A minibinder against a phage major tail protein

The binder covered a largely nonpolar surface of a TP901-1 family phage major tail protein from Carnobacteriaceae. Aromatic side chains formed the centre of this surface, bordered by the target's N-terminal stretch, loops with exposed backbone and a helix near the C-terminus. All structures and binding outcomes described here were computed, and none was measured.

Target sequence: MTVQPIEGKKVVYLVQATNAAKGTKALLPGFQTEGTWTREHEALDEQTKSGRILGYGAKTETFELTLYSAPGDGGQEVITDAYDNEGQVKVWRVELSENSDGSYPARFGYSIIQSVAISDADSFAELTVTLPVIGITQPGTLADIPEELLNLALYGFEKPGEKTGELGATQPE

Starting binder, 70 residues: SSEANQELILQLQIFLAKASEERKQRFAEKIFNAQTAEEIRRILEEFGMDANVSPESLETTAAIIRRVFQ

Predicted starting complex, target first:
């Protein structure tokens, strides 16, 4: 056999610019081969006479994606534009295994683009992207993935197009 | 056609997530051996994907698949 098996991802990541108009669809930023969602607590560690005491500190979350996209892909542009403009992006991590009611489990958050590595080929680019989450992600569900991904601005816990602006845009100095 | 390309890539992601290992293997072998955009279109359609995109998009999609298979 001369062909390596492709492992199918059970998760897909969608992105949307924070300045997208209400009703704007979230974008698939290319064919995704790797997606890592890392969740951590700081460990608060105190040594006492009675022994070691451990506790939970601050939460952090990060997405890391490897993807392949054609030149001019809108999802790739969302990522690179956010990096260039030091802006935020909206991110949905969507599980492709349906709930019993036909919906798809998802996590939603705002991220920055900490790093983008681009490896160009003749007809596509390979991108490796690191997206630290601002705060933590929120759980939710998305309906019909094929059609809903094209019209995600309709409903939800913050669906694409529900709000405009960056997270914390109204914060004073 | 960015929208049509996005839909095709999403369908591909779903196919690879849900298809059996045997079906993925057969798909990969057919794409690896395809020589024209129209052969690529026929294979994508055989495996249930709507491949109504440009010949250039078909060839880019196949190039990505072959890169990932390597």
């Amino acid at each position: 056999m001369t062909v390596q098996p492709i492992e199918g991802k059970k998760v897909v990541y969608l992105v949307q610019a924070t300045n997208a108009a209400k009703g704007t669809k979230a974008l698939l930023p290319g064919f995704q081969t790797e997606g890592t969602w890392t969740r951590e607590h700081e460990a608060l560690d105190e040594q006492t006479k009675s022994g070691r005491i451990l506790g939970y500190g601050a939460k952090t979350e990060t997405f890391e994606l490897t993807l392949y996209s054609a030149p001019g892909d809108g999802g790739q542009e969302v990522i690179t534009d956010a990096y260039d403009n030091e802006g935020q992006v909206k991110v949905w991590r969507v599980e492709l295994s349906e709930n019993s009611d036909g919906s798809y489990p998802a996590r939603f958050g705002y991220s920055i683009i900490q790093s983008v590595a681009i490896s160009d080929a003749d007809s596509f680019a390979e991108l490796t992207v690191t997206l630290p989450v601002i705060g933590i992600t929120q759980p939710g569900t998305l309906a019909d993935i094929p059609e809903e991904l094209l019209n995600l601005a309709l409903y939800g816990f913050e669906k694409p197009g529900e709000k405009t602006g960056e997270l914390g845009a109204t914060q004073p100095e | 056609s960015s929208e049509a390309n996005q839909e095709l890539i999403l369908q591909l992601q779903i196919f690879l997530a849900k298809a059996s290992e045997e079906r993925k293997q057969r798909f990969a072998e057919k794409i690896f051996n395809a020589q024209t955009a129209e052969e690529i279109r026929r294979i994508l359609e055989e495996f249930g994907m709507d491949a109504n995109v440009s010949p250039e998009s078909l060839e880019t999609t196949a190039a990505i698949i072959r890169r990932v298979f390597q």

In the starting model, Ile9, Leu12, Gln13 and Leu16 of binder helix 1 and Ile64 and Val68 of helix 4 surrounded target Phe31. Helix 4 also covered target Tyr68 and Phe124. Each mutant was compared with the parent, meaning the best design up to that point, and its mutations were kept only if it ranked better.

Q13W, in helix 1, ranked far worse than the parent. The glutamine had rested against target Phe31 and Gln32 and hydrogen-bonded to the Gln32 backbone. The mutant could not be placed reliably on the target. The bulky indole probably did not fit where the slimmer amide had reached the main chain.

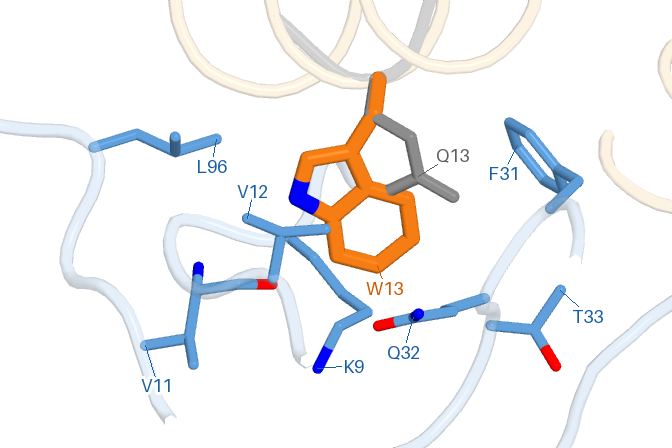
Q13W overlaid on the parent's pose near target Val12, Phe31 and Gln32, with the old side chain gray, the new one orange and target residues blue. In every panel, a dashed line is a polar contact in that particular model; some don't hold up in repeat predictions, and the text doesn't count them.

E21Q, in helix 2, caused a large predicted loss of binding. Glu21 had only grazed target Ile6, and the mutant had no dependable bound model. The mutation removed a charge with little change in shape, but so faint a contact did not explain the result.

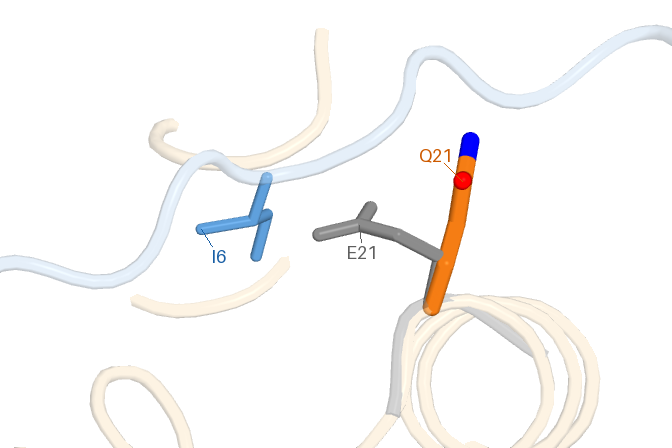
E21Q overlaid on the parent's pose beside target Ile6.

With E29F, further along helix 2, predicted affinity fell steeply. The glutamate had made marginal contact with target Met1 and Val3. A phenyl ring might seem suited to such nonpolar neighbours, yet no convincing complex emerged, and the cause remained unclear.

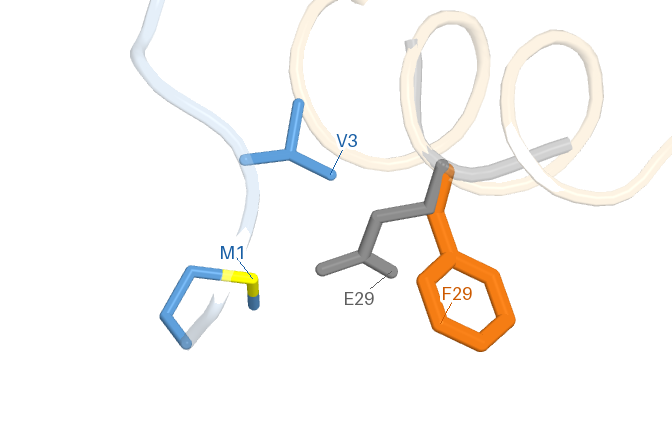
E29F on the parent's pose, with target Met1 and Val3.

V68I, in helix 4, reduced predicted binding. The valine had nestled among target Phe31, Thr33 and Tyr68, whereas the mutant's placement was uncertain. Isoleucine is also branched and nonpolar but has one more carbon, so the site may have had little room to spare.

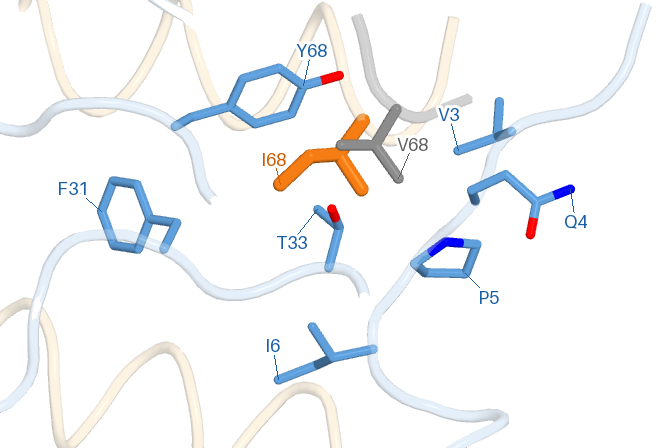
V68I among target Ile6, Phe31, Thr33 and Tyr68.

The helix 1 mutant L12K ranked far worse. Leu12 had lain against target Phe31, and with lysine there the binding mode was poorly defined. A flexible, charged side chain was presumably a poor substitute for leucine as a cover for the ring.

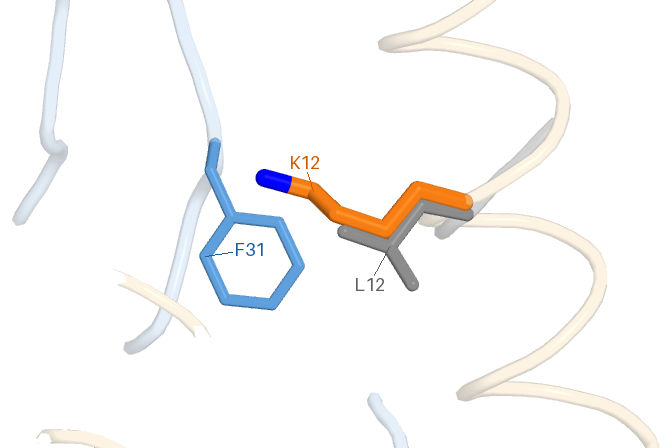
L12K on the parent's pose, next to target Phe31.

Predicted binding was greatly reduced by I64K in helix 4. The isoleucine had touched target Phe31, Tyr68 and Phe124 together, and the mutant gave no trustworthy pose. Burying lysine in this aromatic cluster would probably strip water from its charge without adequate compensation.

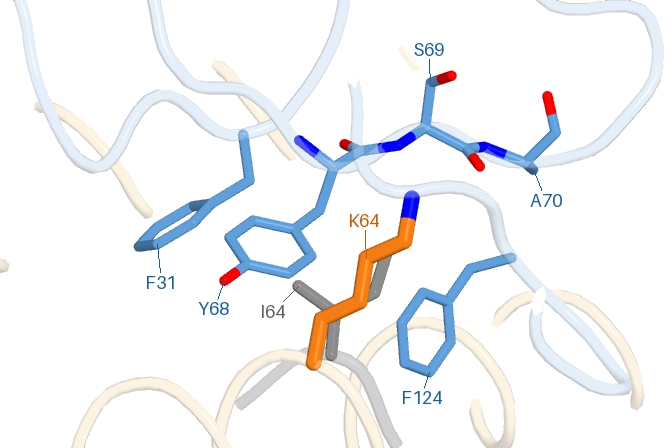
I64K on the parent's pose, among target Phe31, Tyr68 and Phe124.

S2L, at the start of helix 1, brought a predicted loss. Ser2 had just brushed target Gly74, and the mutant's position on the target was unresolved. Serine often stabilizes the first turn of a helix, which leucine does poorly, although the contacts themselves offered no explanation.

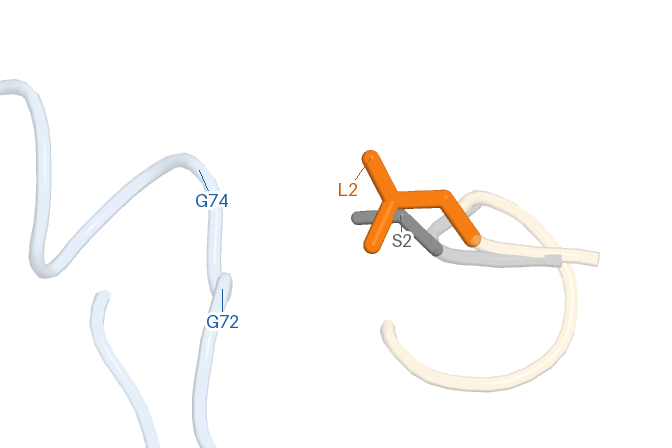
S2L on the parent's pose, near target Gly72 and Gly74.

The double mutant Q13H and F69M ranked better and became the parent. In helix 1, His13 preserved the packing against target Phe31 and Gln32 and the hydrogen bond to the Gln32 backbone, and it also reached target Val12. A compact polar ring apparently fitted where tryptophan had not. In helix 4, Met69 kept the phenylalanine's contacts with target Val3 and Ile6 but gave up Pro5, while binder Val68 lost touch with target Thr33. Neither mutation was tested alone, so the gain could not be assigned to either.

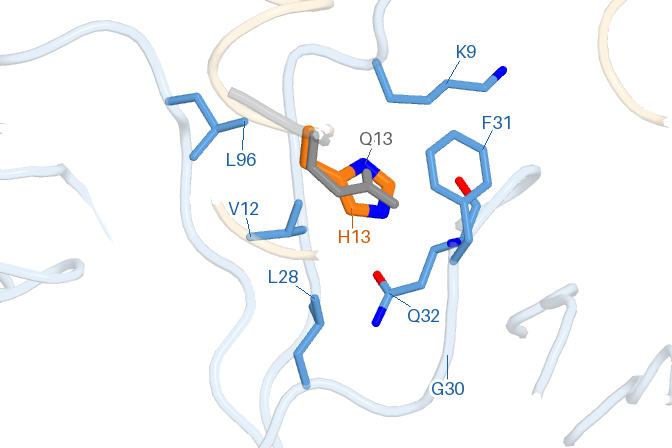
Q13H with target Val12, Leu28, Phe31 and Gln32.

Together, I9V and L10R in helix 1 produced a large predicted loss. Ile9 had packed against target Leu28 and Phe31, while Leu10 in this parent only skimmed target Val12, Leu28, Ile145 and Pro146. No reliable complex was obtained for the mutant. Shortening a packing residue, bringing a charge into nonpolar surroundings, or both could have been responsible.

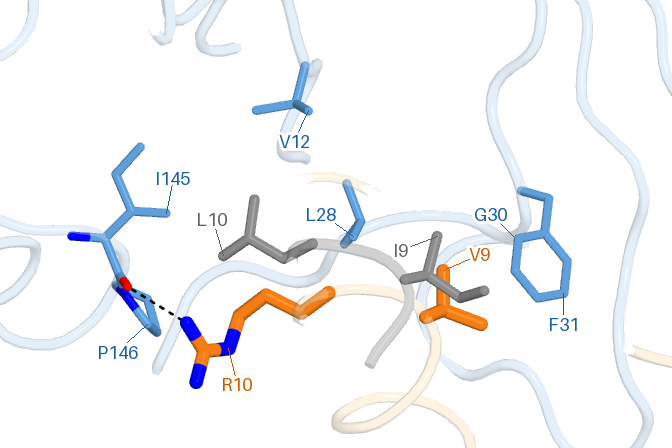
I9V and L10R near target Leu28, Phe31, Ile145 and Pro146.

I64V left predicted binding essentially unchanged, and the parent kept its isoleucine. Valine still met target Phe31, Tyr68 and Phe124. Elsewhere, binder Val68 regained target Thr33, and the backbone hydrogen bond from binder Ala17 to target Lys10 disappeared. Set beside I64K, this suggested that nonpolar character mattered more here than exact size.

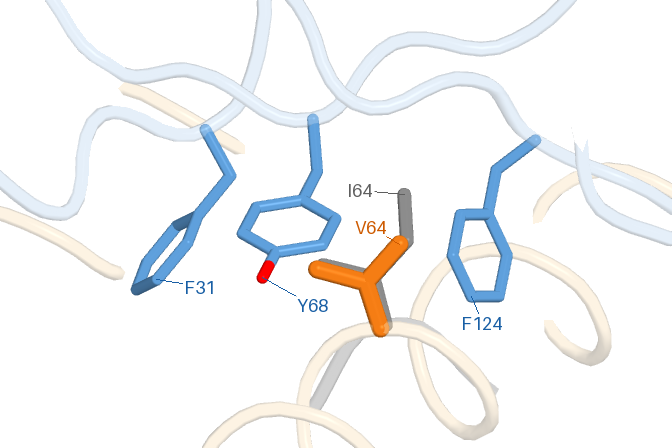
I64V against target Phe31, Tyr68 and Phe124.

Predicted affinity fell with Q6F in helix 1. Gln6 had lain along target Leu27 and Leu28 and hydrogen-bonded to the Leu28 backbone. Phenylalanine retained the packing but could not form that bond, which was the likely cost. Binder Val68 again picked up target Thr33, without rescuing the mutant.

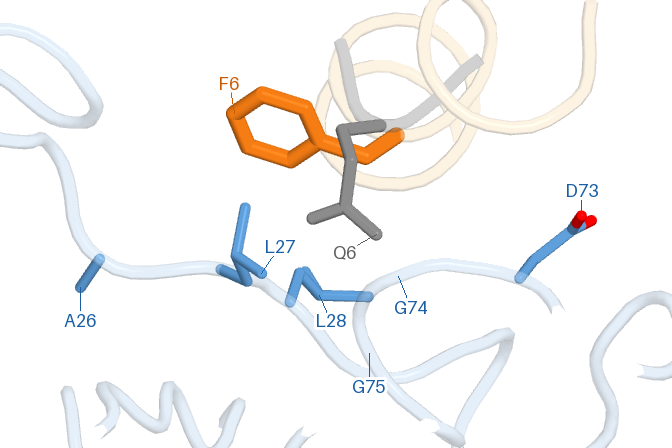
Q6F beside target Leu27, Leu28 and Gly74.

K24R, in helix 2, improved predicted binding and was carried forward. The lysine had scarcely reached target Pro5, Ile6 and Gly8. Arginine hydrogen-bonded to the backbone of target Ile6 and settled against Glu7 and Gly8, so its longer reach and flat guanidinium group seemed to suit this loop. The contact between binder Val68 and target Thr33 also returned, but it had done so in mutants that brought no gain.

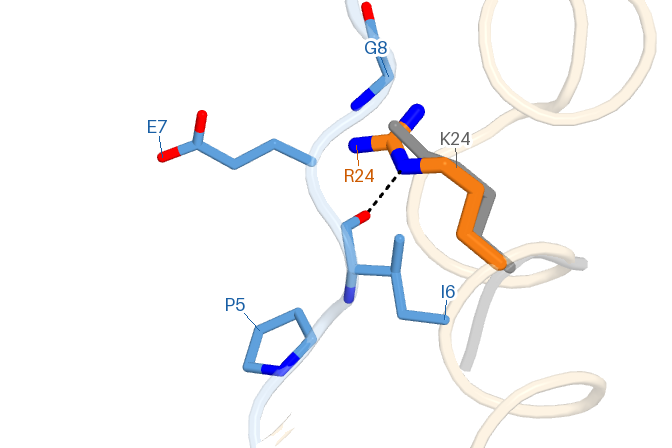
K24R along target Pro5, Ile6, Glu7 and Gly8.

A mutant combining I9T with the reversion M69F ranked worse. Thr9 still met target Leu28 and Phe31, though with a smaller, more polar side chain. Phe69 made no persistent contact, whereas methionine had touched target Val3 and Ile6. Binder Leu16 also parted from target Ile6, and binder Arg24 from target Gly8. The hold on the target's N-terminal stretch appeared to loosen, but the effects of the two mutations could not be separated.

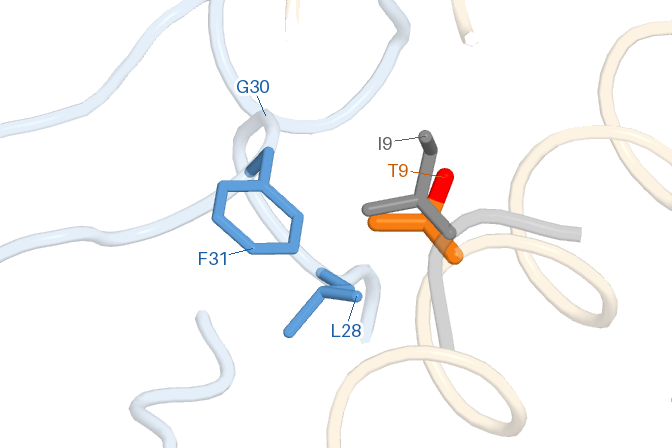
I9T near target Leu28, Gly30 and Phe31.

With S2D, predicted affinity rose, and the mutant became the parent. Ser2 had by now formed a hydrogen bond to the backbone of target Gly72. Aspartate bonded to the backbone of target Gly74 instead, despite lying near the like charge of target Asp73. The new bond, perhaps helped by aspartate's preference for the start of a helix, may have outweighed the repulsion. Leucine could have offered neither advantage.

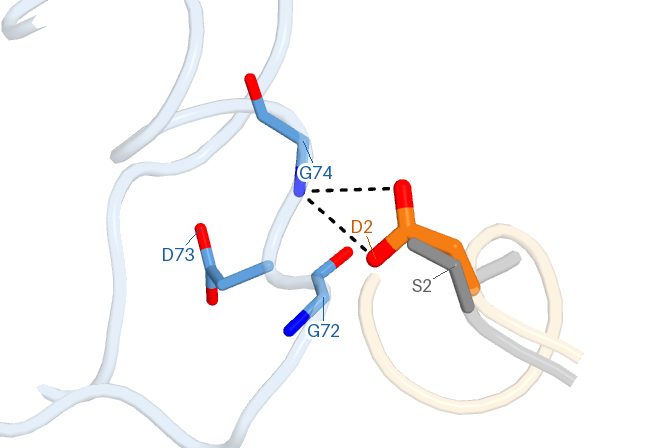
S2D beside target Gly72, Asp73 and Gly74.

Q6Y sharply reduced predicted binding. Like phenylalanine, tyrosine stayed against target Leu27 and Leu28 but lacked the glutamine's hydrogen bond to the backbone. In addition, binder Asp2 lost both its bond to target Gly74 and its proximity to Asp73, and binder Ile14 left target Pro146. The longer aromatic side chain may have disturbed the seating of helix 1.

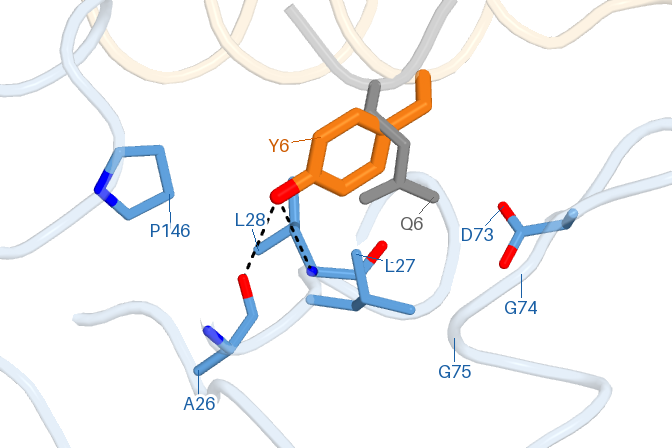
Q6Y with target Leu27, Leu28, Gly74 and Pro146.

The best design carried S2D, Q13H, K24R and F69M. It ranked far better than the starting binder, and its interface was predicted with confidence.

Final binder: SDEANQELILQLHIFLAKASEERRQRFAEKIFNAQTAEEIRRILEEFGMDANVSPESLETTAAIIRRVMQ

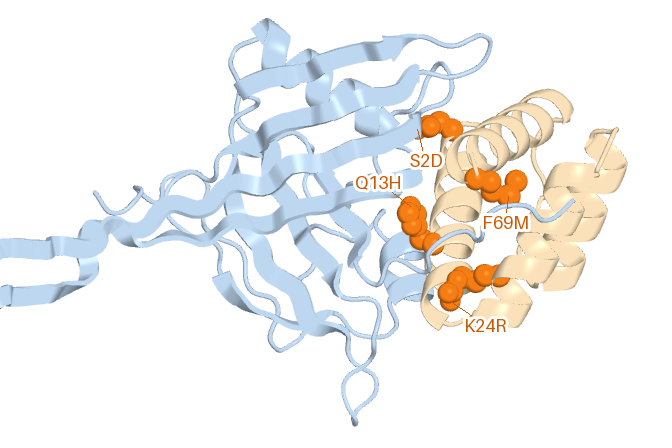
The whole final complex, with the target pale blue, the binder pale orange and the side chains that differ from the start as orange spheres.

The predictions favored a nonpolar core over target Phe31, Tyr68 and Phe124, supplied by binder Ile9, Leu12, Leu16, Ile64 and Val68. Position 64 accepted isoleucine or valine, whereas position 68 did better with valine. Methionine at 69 covered target Val3 and Ile6, although it was only ever compared with phenylalanine in double mutants.

Around that core, they favored polar side chains able to reach the target's backbone: binder Asp2 to Gly74, Gln6 to Leu28, histidine or glutamine at 13 to Gln32, and Arg24 to Ile6. Salt bridges from binder Glu3, Lys18 and Arg67 to target Lys25, Glu98 and Glu126, respectively, added to the modelled interface but were not tested. The predictions disfavored lysine at binder positions 12 and 64, aromatic rings at 6, tryptophan at 13, leucine at 2, and the pairs I9V with L10R and I9T with M69F. They also favored keeping binder Glu21 and Glu29, for reasons that the contacts did not reveal.